The target is a phage tail assembly protein from Cyanobacteriota, with the sequence: MDYTEFEFILPKGLVDRSGDIHRQGMMRLATGNDEILVQKDPRVRADPYYRILVNLSQVITHLGTLSSVTPQLLEQLFLIDLVYLQGFLNHINQQNGRLSPQGEF

The starting design is a helical minibinder of 86 residues: SEEEEASPMLALEIRILKRSVRKLRRIVEENDDMDEDDYRYYLRRVAQIRESIEEAGFEDDLEEELETLDEIQEYLEEQLAEAEAQ

In silico complex, binder last:
Amino acid sequence: MDYTEFEFILPKGLVDRSGDIHRQGMMRLATGNDEILVQKDPRVRADPYYRILVNLSQVITHLGTLSSVTPQLLEQLFLIDLVYLQGFLNHINQQNGRLSPQGEF
Amino acid sequence: SEEEEASPMLALEIRILKRSVRKLRRIVEENDDMDEDDYRYYLRRVAQIRESIEEAGFEDDLEEELETLDEIQEYLEEQLAEAEAQ
């Protein structure tokens, strides 16, 4: 398990069901096990969009005070926040030699 | 060539927004058991998706989706008003 985490701050923030805004979070590096889990998700095979949500849900360890970061929770993001998170993950993976969620090496 | 284009990211962003609208429409059409809190939540979702479209400048690309969001918003507002009158 990779214990290194990187702090991010979302441009707008995830607005939860209660209307509270969560901007600060932590992300870990992607692993080979993350890729195995992505390939096993039947929804990912049918929809490239859903792969992005699954990848992010696997590596985001904290988002504000939310207890669980799931693909369904991430569907509530503003587009700018989602694009930001993809770029953030790609950036930390490239600096550390990890596979990008989009399959870049 | 494909390596020279920036359009793959823009195409993905448009696909994400189209999916969000389709999913929201399906949820609203298929769920007969929504309460007042659900209506408020999905109205917030409508507003967030519309804001994302406008900020990205995809109004022309997603005109049909904006019309769908208008329809969903009108329905949810009617349902919320009815629920609040109970």

The site on the target combines a nonpolar surface, which includes Tyr49, Ile52, Phe78, Leu79, Leu82 and Val83, with polar residues such as Lys12, Arg17, Asp47, Glu75 and Gln76. In the starting design, binder helix 1 lays Leu12, Glu13, Ile16 and Leu17 against the nonpolar surface, while its Arg19 and Lys23 pair with the target's acidic groups. Helix 2 meets target Phe78 and Leu79 through Gln48, Glu51 and Ser52, and forms salt bridges to target Lys12 and Arg17. All structures here are modeled, and every statement about binding is a prediction drawn from them rather than a measurement. Each variant is compared with the parent sequence, meaning the best design up to that point.

## Variant 1: S52D

Our calculations indicate that S52D favors complex formation with the target. Ser52, on binder helix 2, touches target Leu79 and hydrogen bonds to its backbone. Aspartate does the same and also rests against target Phe78. Nearby, binder Gln48 gains a hydrogen bond to the backbone of target Gln76, while binder Arg45 stops packing against that residue. Leu79 begins a helical stretch, where exposed backbone NH groups plausibly suit a short, negatively charged side chain. The swap is carried forward.

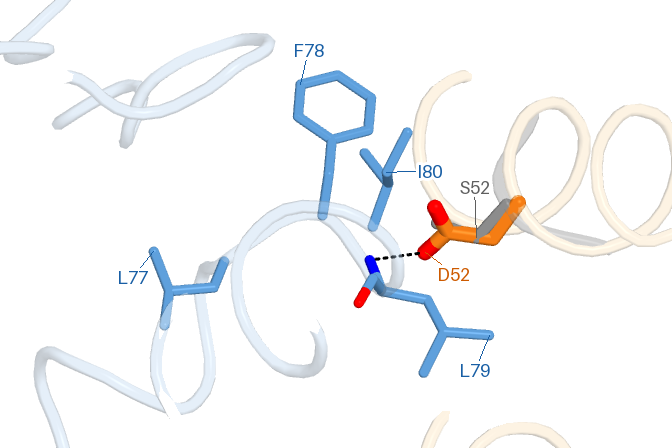
S52D is shown with the old side chain in gray, the new one in orange, and target Leu77, Phe78, Leu79 and Ile80 in blue. These views use one predicted model apiece and draw its polar contacts as dashes; the description keeps to bonds found in a majority of the models.

## Variant 2: E64D

After E64D, predicted affinity holds. Position 64 lies on binder helix 3, and neither acid makes lasting contact with the target. The swap is not kept.

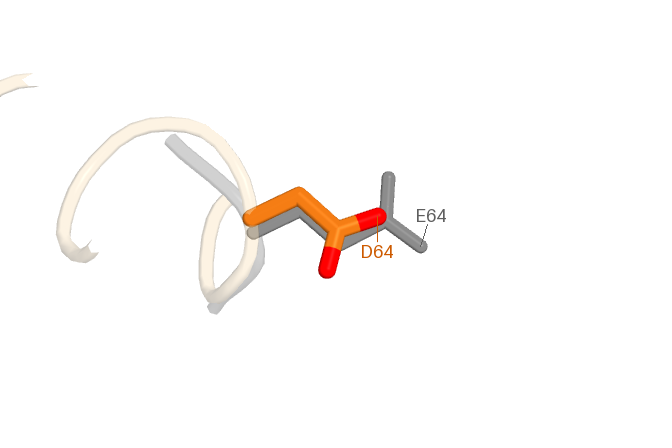
E64D is shown with no target residue near enough to draw.

## Variant 3: L17W

With L17W introduced, the computed affinity of the binder falls sharply. Tryptophan on helix 1 still touches target Leu79, as leucine does, but neighboring Ile16 loses its own contact with Leu79, and binder Arg45 loses its hydrogen bond to the backbone of target Glu75. The bulky indole probably keeps the surrounding residues from settling against the target. Leu17 stays.

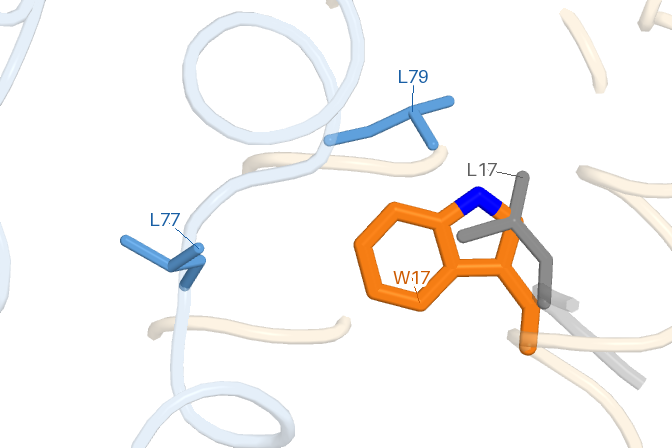
L17W is shown beside target Leu77 and Leu79.

## Variant 4: P8A

With P8A in place, modeled binding is about the same as for the parent sequence. Neither proline nor alanine, early in helix 1, engages the target steadily here. Binder Arg15 gains a salt bridge to target Asp47 without evident benefit, and the parent sequence is unchanged.

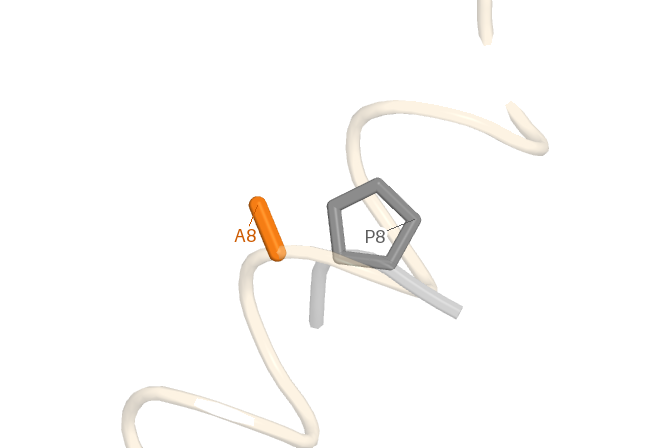
P8A is shown with no target residue within drawing range.

## Variant 5: Q48N + E51K

The calculations indicate that Q48N + E51K strongly disfavors complex formation. Both swaps lie on helix 2. Asn48 remains against target Phe78 but lacks the hydrogen bond that glutamine makes to the backbone of target Gln76. Lys51 gives up the glutamate's packing against Phe78 and replaces a salt bridge to target Lys12 with a close approach of positive charges. Either change could be costly, and this variant alone cannot separate them. Both are discarded.

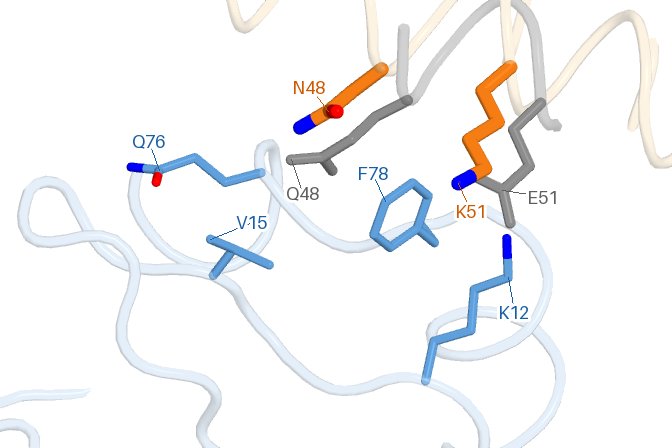
Q48N + E51K is shown with target Lys12, Val15, Gln76 and Phe78.

## Variant 6: D38S

Following D38S, affinity is expected to hold. The salt bridge from this helix 2 position to target Arg17 becomes a hydrogen bond. Elsewhere, binder Leu12 reaches target Tyr49, and binder Tyr41 and Arg45 gain hydrogen bonds to target Gln76. A neutral polar partner for Arg17 thus seems adequate, though it offers no advantage, and Asp38 remains.

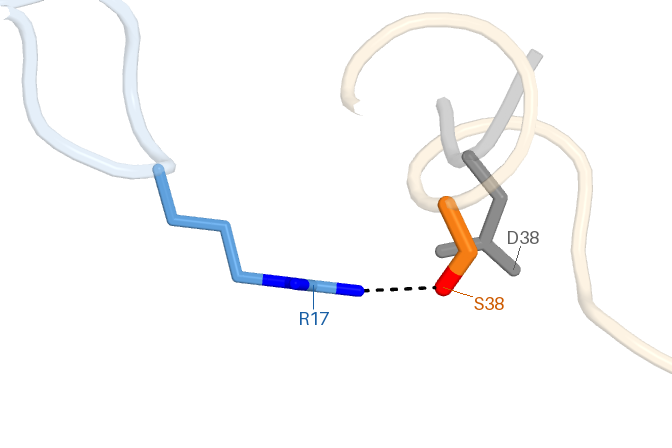
D38S is shown next to target Arg17.

## Variant 7: Q48L

Once Q48L is introduced, predicted affinity falls. Leucine keeps the contact with target Phe78 and adds one with Val15, but its side chain cannot hydrogen bond to the Gln76 backbone. Binder Arg44 now touches target Gly19, and binder Arg45 trades its bond to the Glu75 backbone for packing against Gln76. The added packing apparently fails to repay the loss of glutamine's polar anchor, and the swap is dropped.

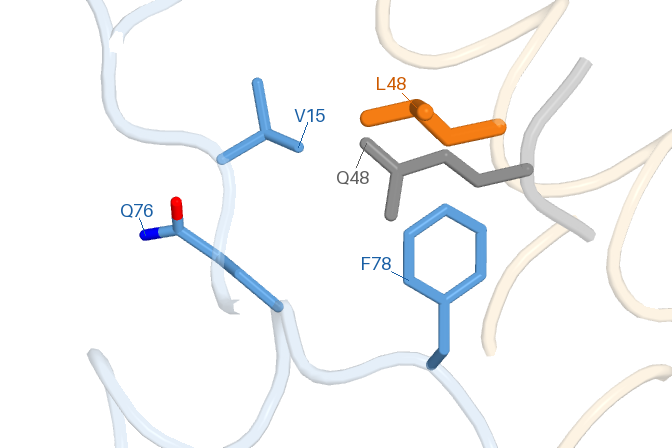
Q48L is shown among target Val15, Gln76 and Phe78.

## Variant 8: E2D + D38S

With E2D + D38S in place, computed binding is comparable to that of the parent sequence. Position 2, at the start of helix 1, has no stable target partner with either acid. Ser38 again hydrogen bonds to target Arg17 in place of the salt bridge, and binder Arg19 picks up a contact with target Tyr50. This supports the view that the charge at position 38 is dispensable. Neither swap is retained.

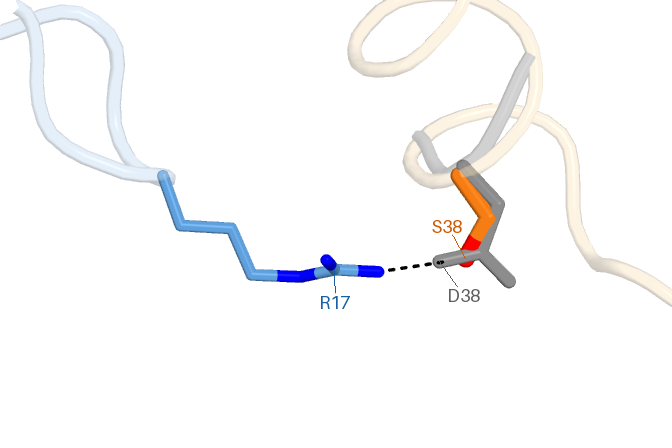
The D38S swap of this pair is shown with target Arg17.

## Variant 9: D52N

Our calculations indicate that D52N disfavors complex formation. Asparagine preserves the packing against target Phe78 and Leu79 and the backbone hydrogen bond, so the local contacts do not explain the decline. Helix 1 contacts shift: binder Met9 gains target Ile52 and Leu82, and Ala11 gains Tyr49, while binder Ile16 and Arg19 leave Tyr49 and Ile16 also leaves Leu79. Since neutral serine and asparagine both trail aspartate, its charge may strengthen the backbone interaction. Asp52 stays.

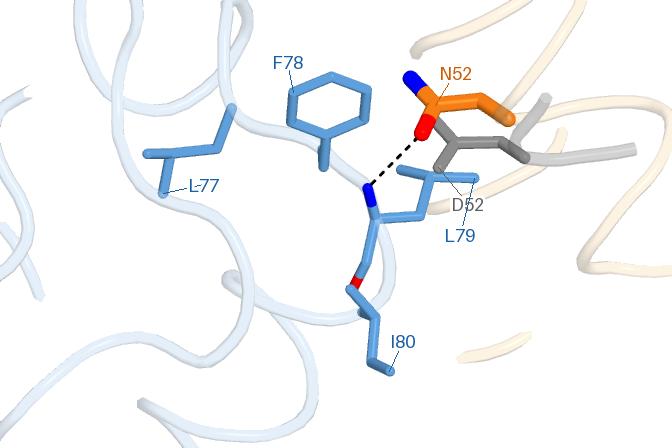
D52N is shown against target Leu77, Phe78, Leu79 and Ile80.

## Variant 10: R45S

After R45S, modeled affinity holds. Arg45 on binder helix 2 hydrogen bonds to the backbone of target Glu75, whereas serine makes no persistent target contact. That bond therefore seems to contribute little, and its loss is unlikely to account for the L17W result. The parent sequence keeps arginine.

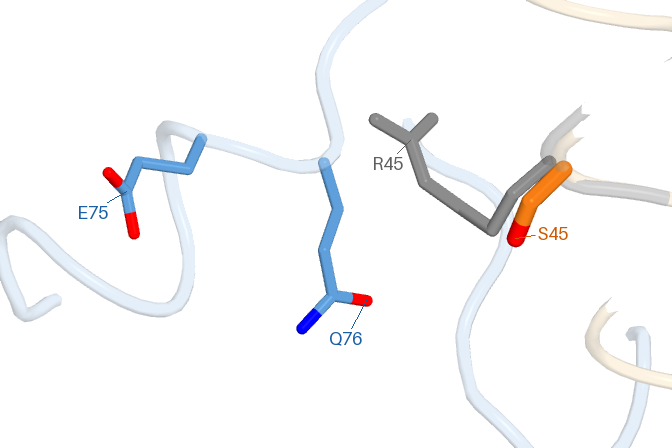
R45S is shown near target Glu75 and Gln76.

## Variant 11: E2H

With E2H introduced, the predicted affinity holds steady. Histidine removes a negative charge near the binder's amino terminus, but like glutamate and aspartate it finds no regular partner on the target. It is not adopted.

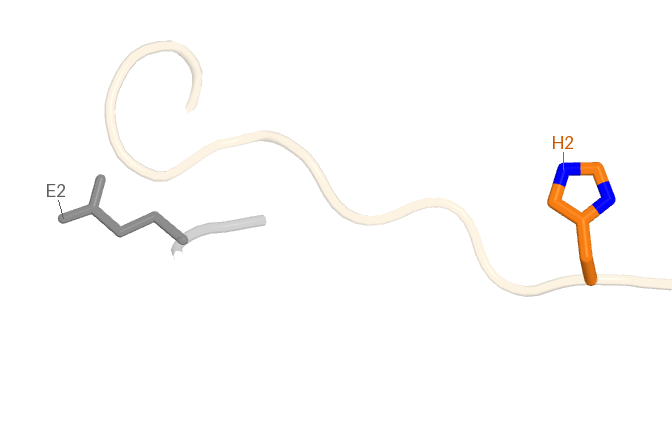
E2H is shown with the old binder laid onto the new pose and no target residue close enough to draw.

## Variant 12: Q48N

With Q48N alone in place, binding is predicted to be weaker than for the parent sequence. Asparagine has the same amide group on a chain one methylene shorter. It still touches target Phe78 but apparently cannot reach the Gln76 backbone, and new packing of binder Lys23 against target Glu75 does not compensate. The decline is smaller than for Q48N + E51K, which suggests that E51K adds a penalty in that pair. Gln48 is retained.

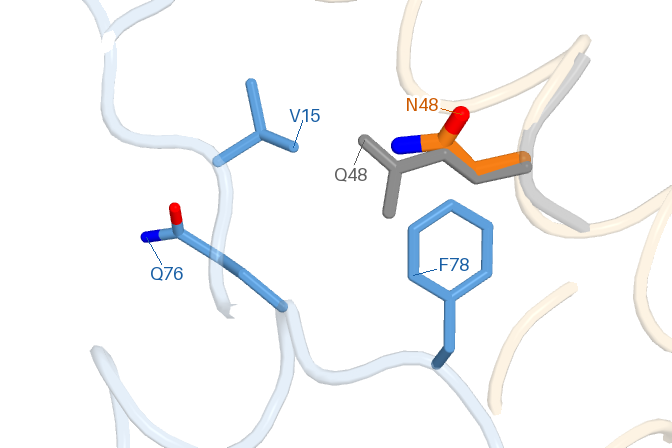
Q48N is shown with target Val15, Gln76 and Phe78.

## Variant 13: D52E

By our calculations, D52E strongly disfavors complex formation. Glutamate keeps the charge, the contact with target Phe78 and the hydrogen bond to the Leu79 backbone, but it no longer packs against Leu79. Binder Arg45 also loses its bond to target Glu75. Charge alone is evidently insufficient, and the longer chain probably makes the backbone bond only at the expense of a close fit. The swap is rejected.

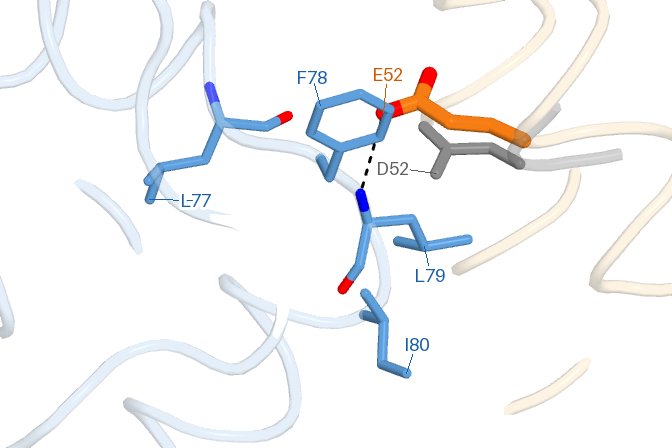
D52E is shown beside target Leu77, Phe78, Leu79 and Ile80.

## Variant 14: E51D

As a result of E51D, computed affinity decreases. Binder Glu51 forms a salt bridge with target Lys12 and lies against Phe78, while the shorter aspartate only grazes them. New hydrogen bonds from binder Tyr41 and Arg45 to target Gln76 do not offset the loss. Adjacent positions thus appear to need different reaches, a long acid at 51 and a short one at 52. Glu51 remains.

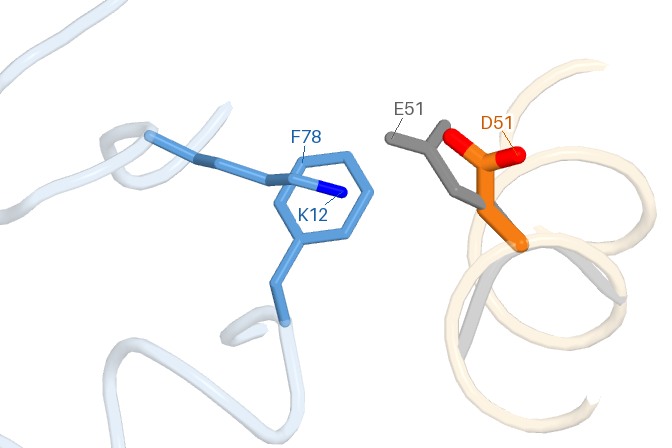
E51D is shown with target Lys12 and Phe78.

## Variant 15: E13N + R44F

With E13N + R44F introduced, modeled affinity stays level. On helix 1, Asn13 keeps contact with target Leu79 but loses Val83. On helix 2, Phe44 still touches target Val15 and exchanges a hydrogen bond to the Asp16 backbone for packing against Phe78, which binder Glu51 ceases to touch. Binder Leu12, Ile16 and Lys23 gain packing against target Tyr49, Leu82 and Glu75, respectively. Gains and losses may cancel, but the separate effects of the swaps are unknown. Neither is kept.

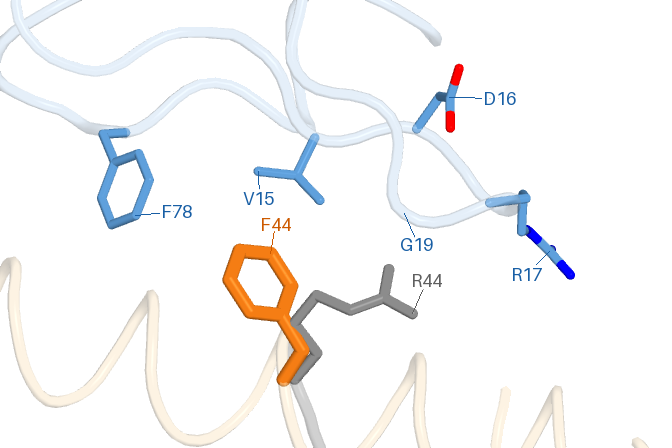
The R44F swap of this pair is shown with target Val15, Asp16, Arg17, Gly19 and Phe78.

## Variant 16: P8A + R19K

With P8A + R19K in place, predicted binding is stronger than for the parent sequence. Arg19 on helix 1 pairs with target Asp47 and rests against Tyr49, whereas Lys19 packs against target Glu75 and forms a salt bridge with it. Binder Lys23 and Arg45 lose their links to Glu75. Meanwhile Tyr49 loses binder Ile16 but is met by Ala8, Ala11 and Leu12, and binder Met9 reaches target Ile52.

One reading is that lysine releases Tyr49, while alanine, which suits a helix better than proline does, helps the early turns of helix 1 settle against the ring. P8A alone is neutral, but R19K is not tried alone, so the gain may come from lysine or from the combination. Both swaps are carried forward.

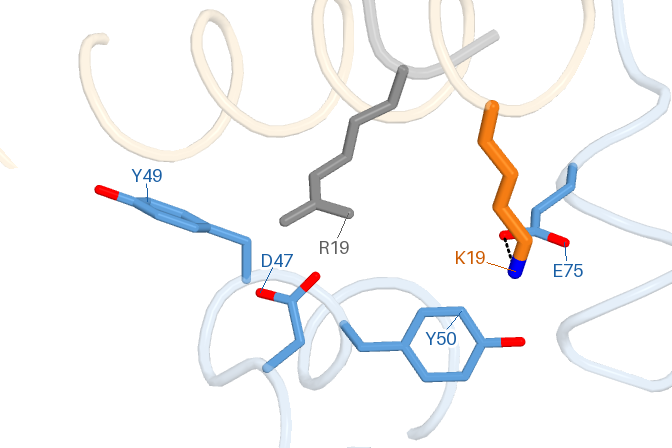
The R19K swap of this pair is shown with target Asp47, Tyr49, Tyr50 and Glu75.

## Variant 17: R15K + Y42K

Our calculations indicate that R15K + Y42K is neutral toward complex formation. Lys15 on helix 1 retains arginine's packing against target Asp47 and Tyr49 but loses the salt bridge to Asp47. On helix 2, Tyr42 only brushes target Arg17, and lysine places a like charge beside it. Both changes look unfavorable, so the contacts do not readily explain the tolerance, although solvent may screen these charges. The parent sequence stands.

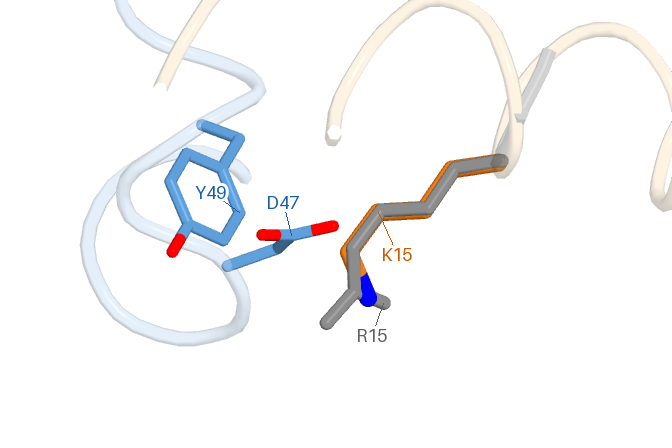
The R15K swap of this pair is shown with target Asp47 and Tyr49.

## Variant 18: Q48G

As a result of Q48G, expected affinity decreases steeply. Glycine loses the hydrogen bond to the backbone of target Gln76 and nearly all contact with Phe78. Leucine and asparagine, which lose the bond but keep the packing, cost less, suggesting that both interactions matter. Glycine may also destabilize helix 2. The swap is discarded.

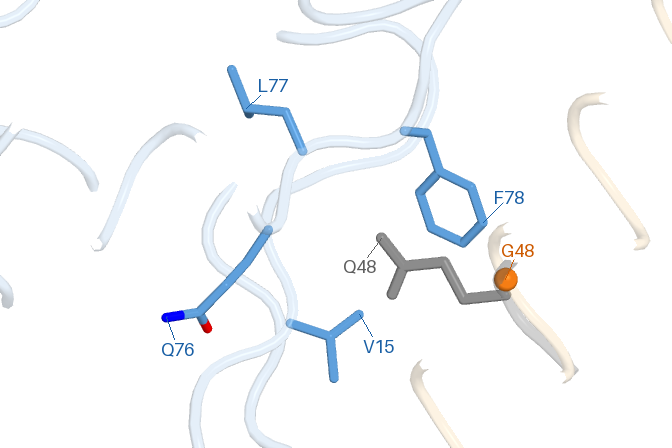
Q48G is shown with target Val15, Gln76, Leu77 and Phe78.

## The resulting design

The best design overall is variant 16, which carries P8A + R19K + S52D and is predicted to bind far better than the starting design, with a confidently modeled interface. Its sequence is: SEEEEASAMLALEIRILKKSVRKLRRIVEENDDMDEDDYRYYLRRVAQIREDIEEAGFEDDLEEELETLDEIQEYLEEQLAEAEAQ

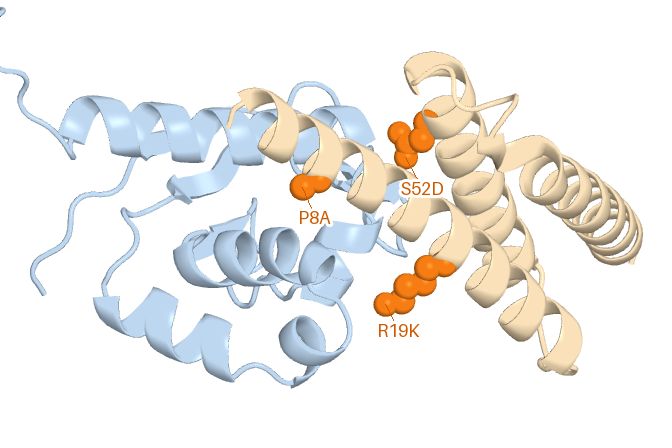
The whole final complex is shown with the target in pale blue, the binder in pale orange, and the side chains changed by P8A + R19K + S52D as orange spheres.

The predictions favor a binder whose helix 2 fits closely around target Phe78 with side chains that both pack and make polar bonds. Position 48 does best as glutamine, which reaches the target's Gln76 backbone, position 51 as glutamate, long enough to pair with target Lys12, and position 52 as aspartate, a short acid against the backbone of target Leu79. On helix 1, they favor small or aliphatic residues at positions 8, 9, 11, 12, 16 and 17 across target Tyr49, Ile52, Leu53, Leu79 and Val83, with Ala8 accompanied by a Lys19 that pairs with target Glu75.

The swaps tried at binder positions 2, 38, 45 and 64, and the paired swaps at 13 and 44 and at 15 and 42, make little predicted difference. The models argue against tryptophan at 17, a shorter or nonpolar residue at 48, a shorter acid or probably a positive charge at 51, and a neutral or longer side chain at 52.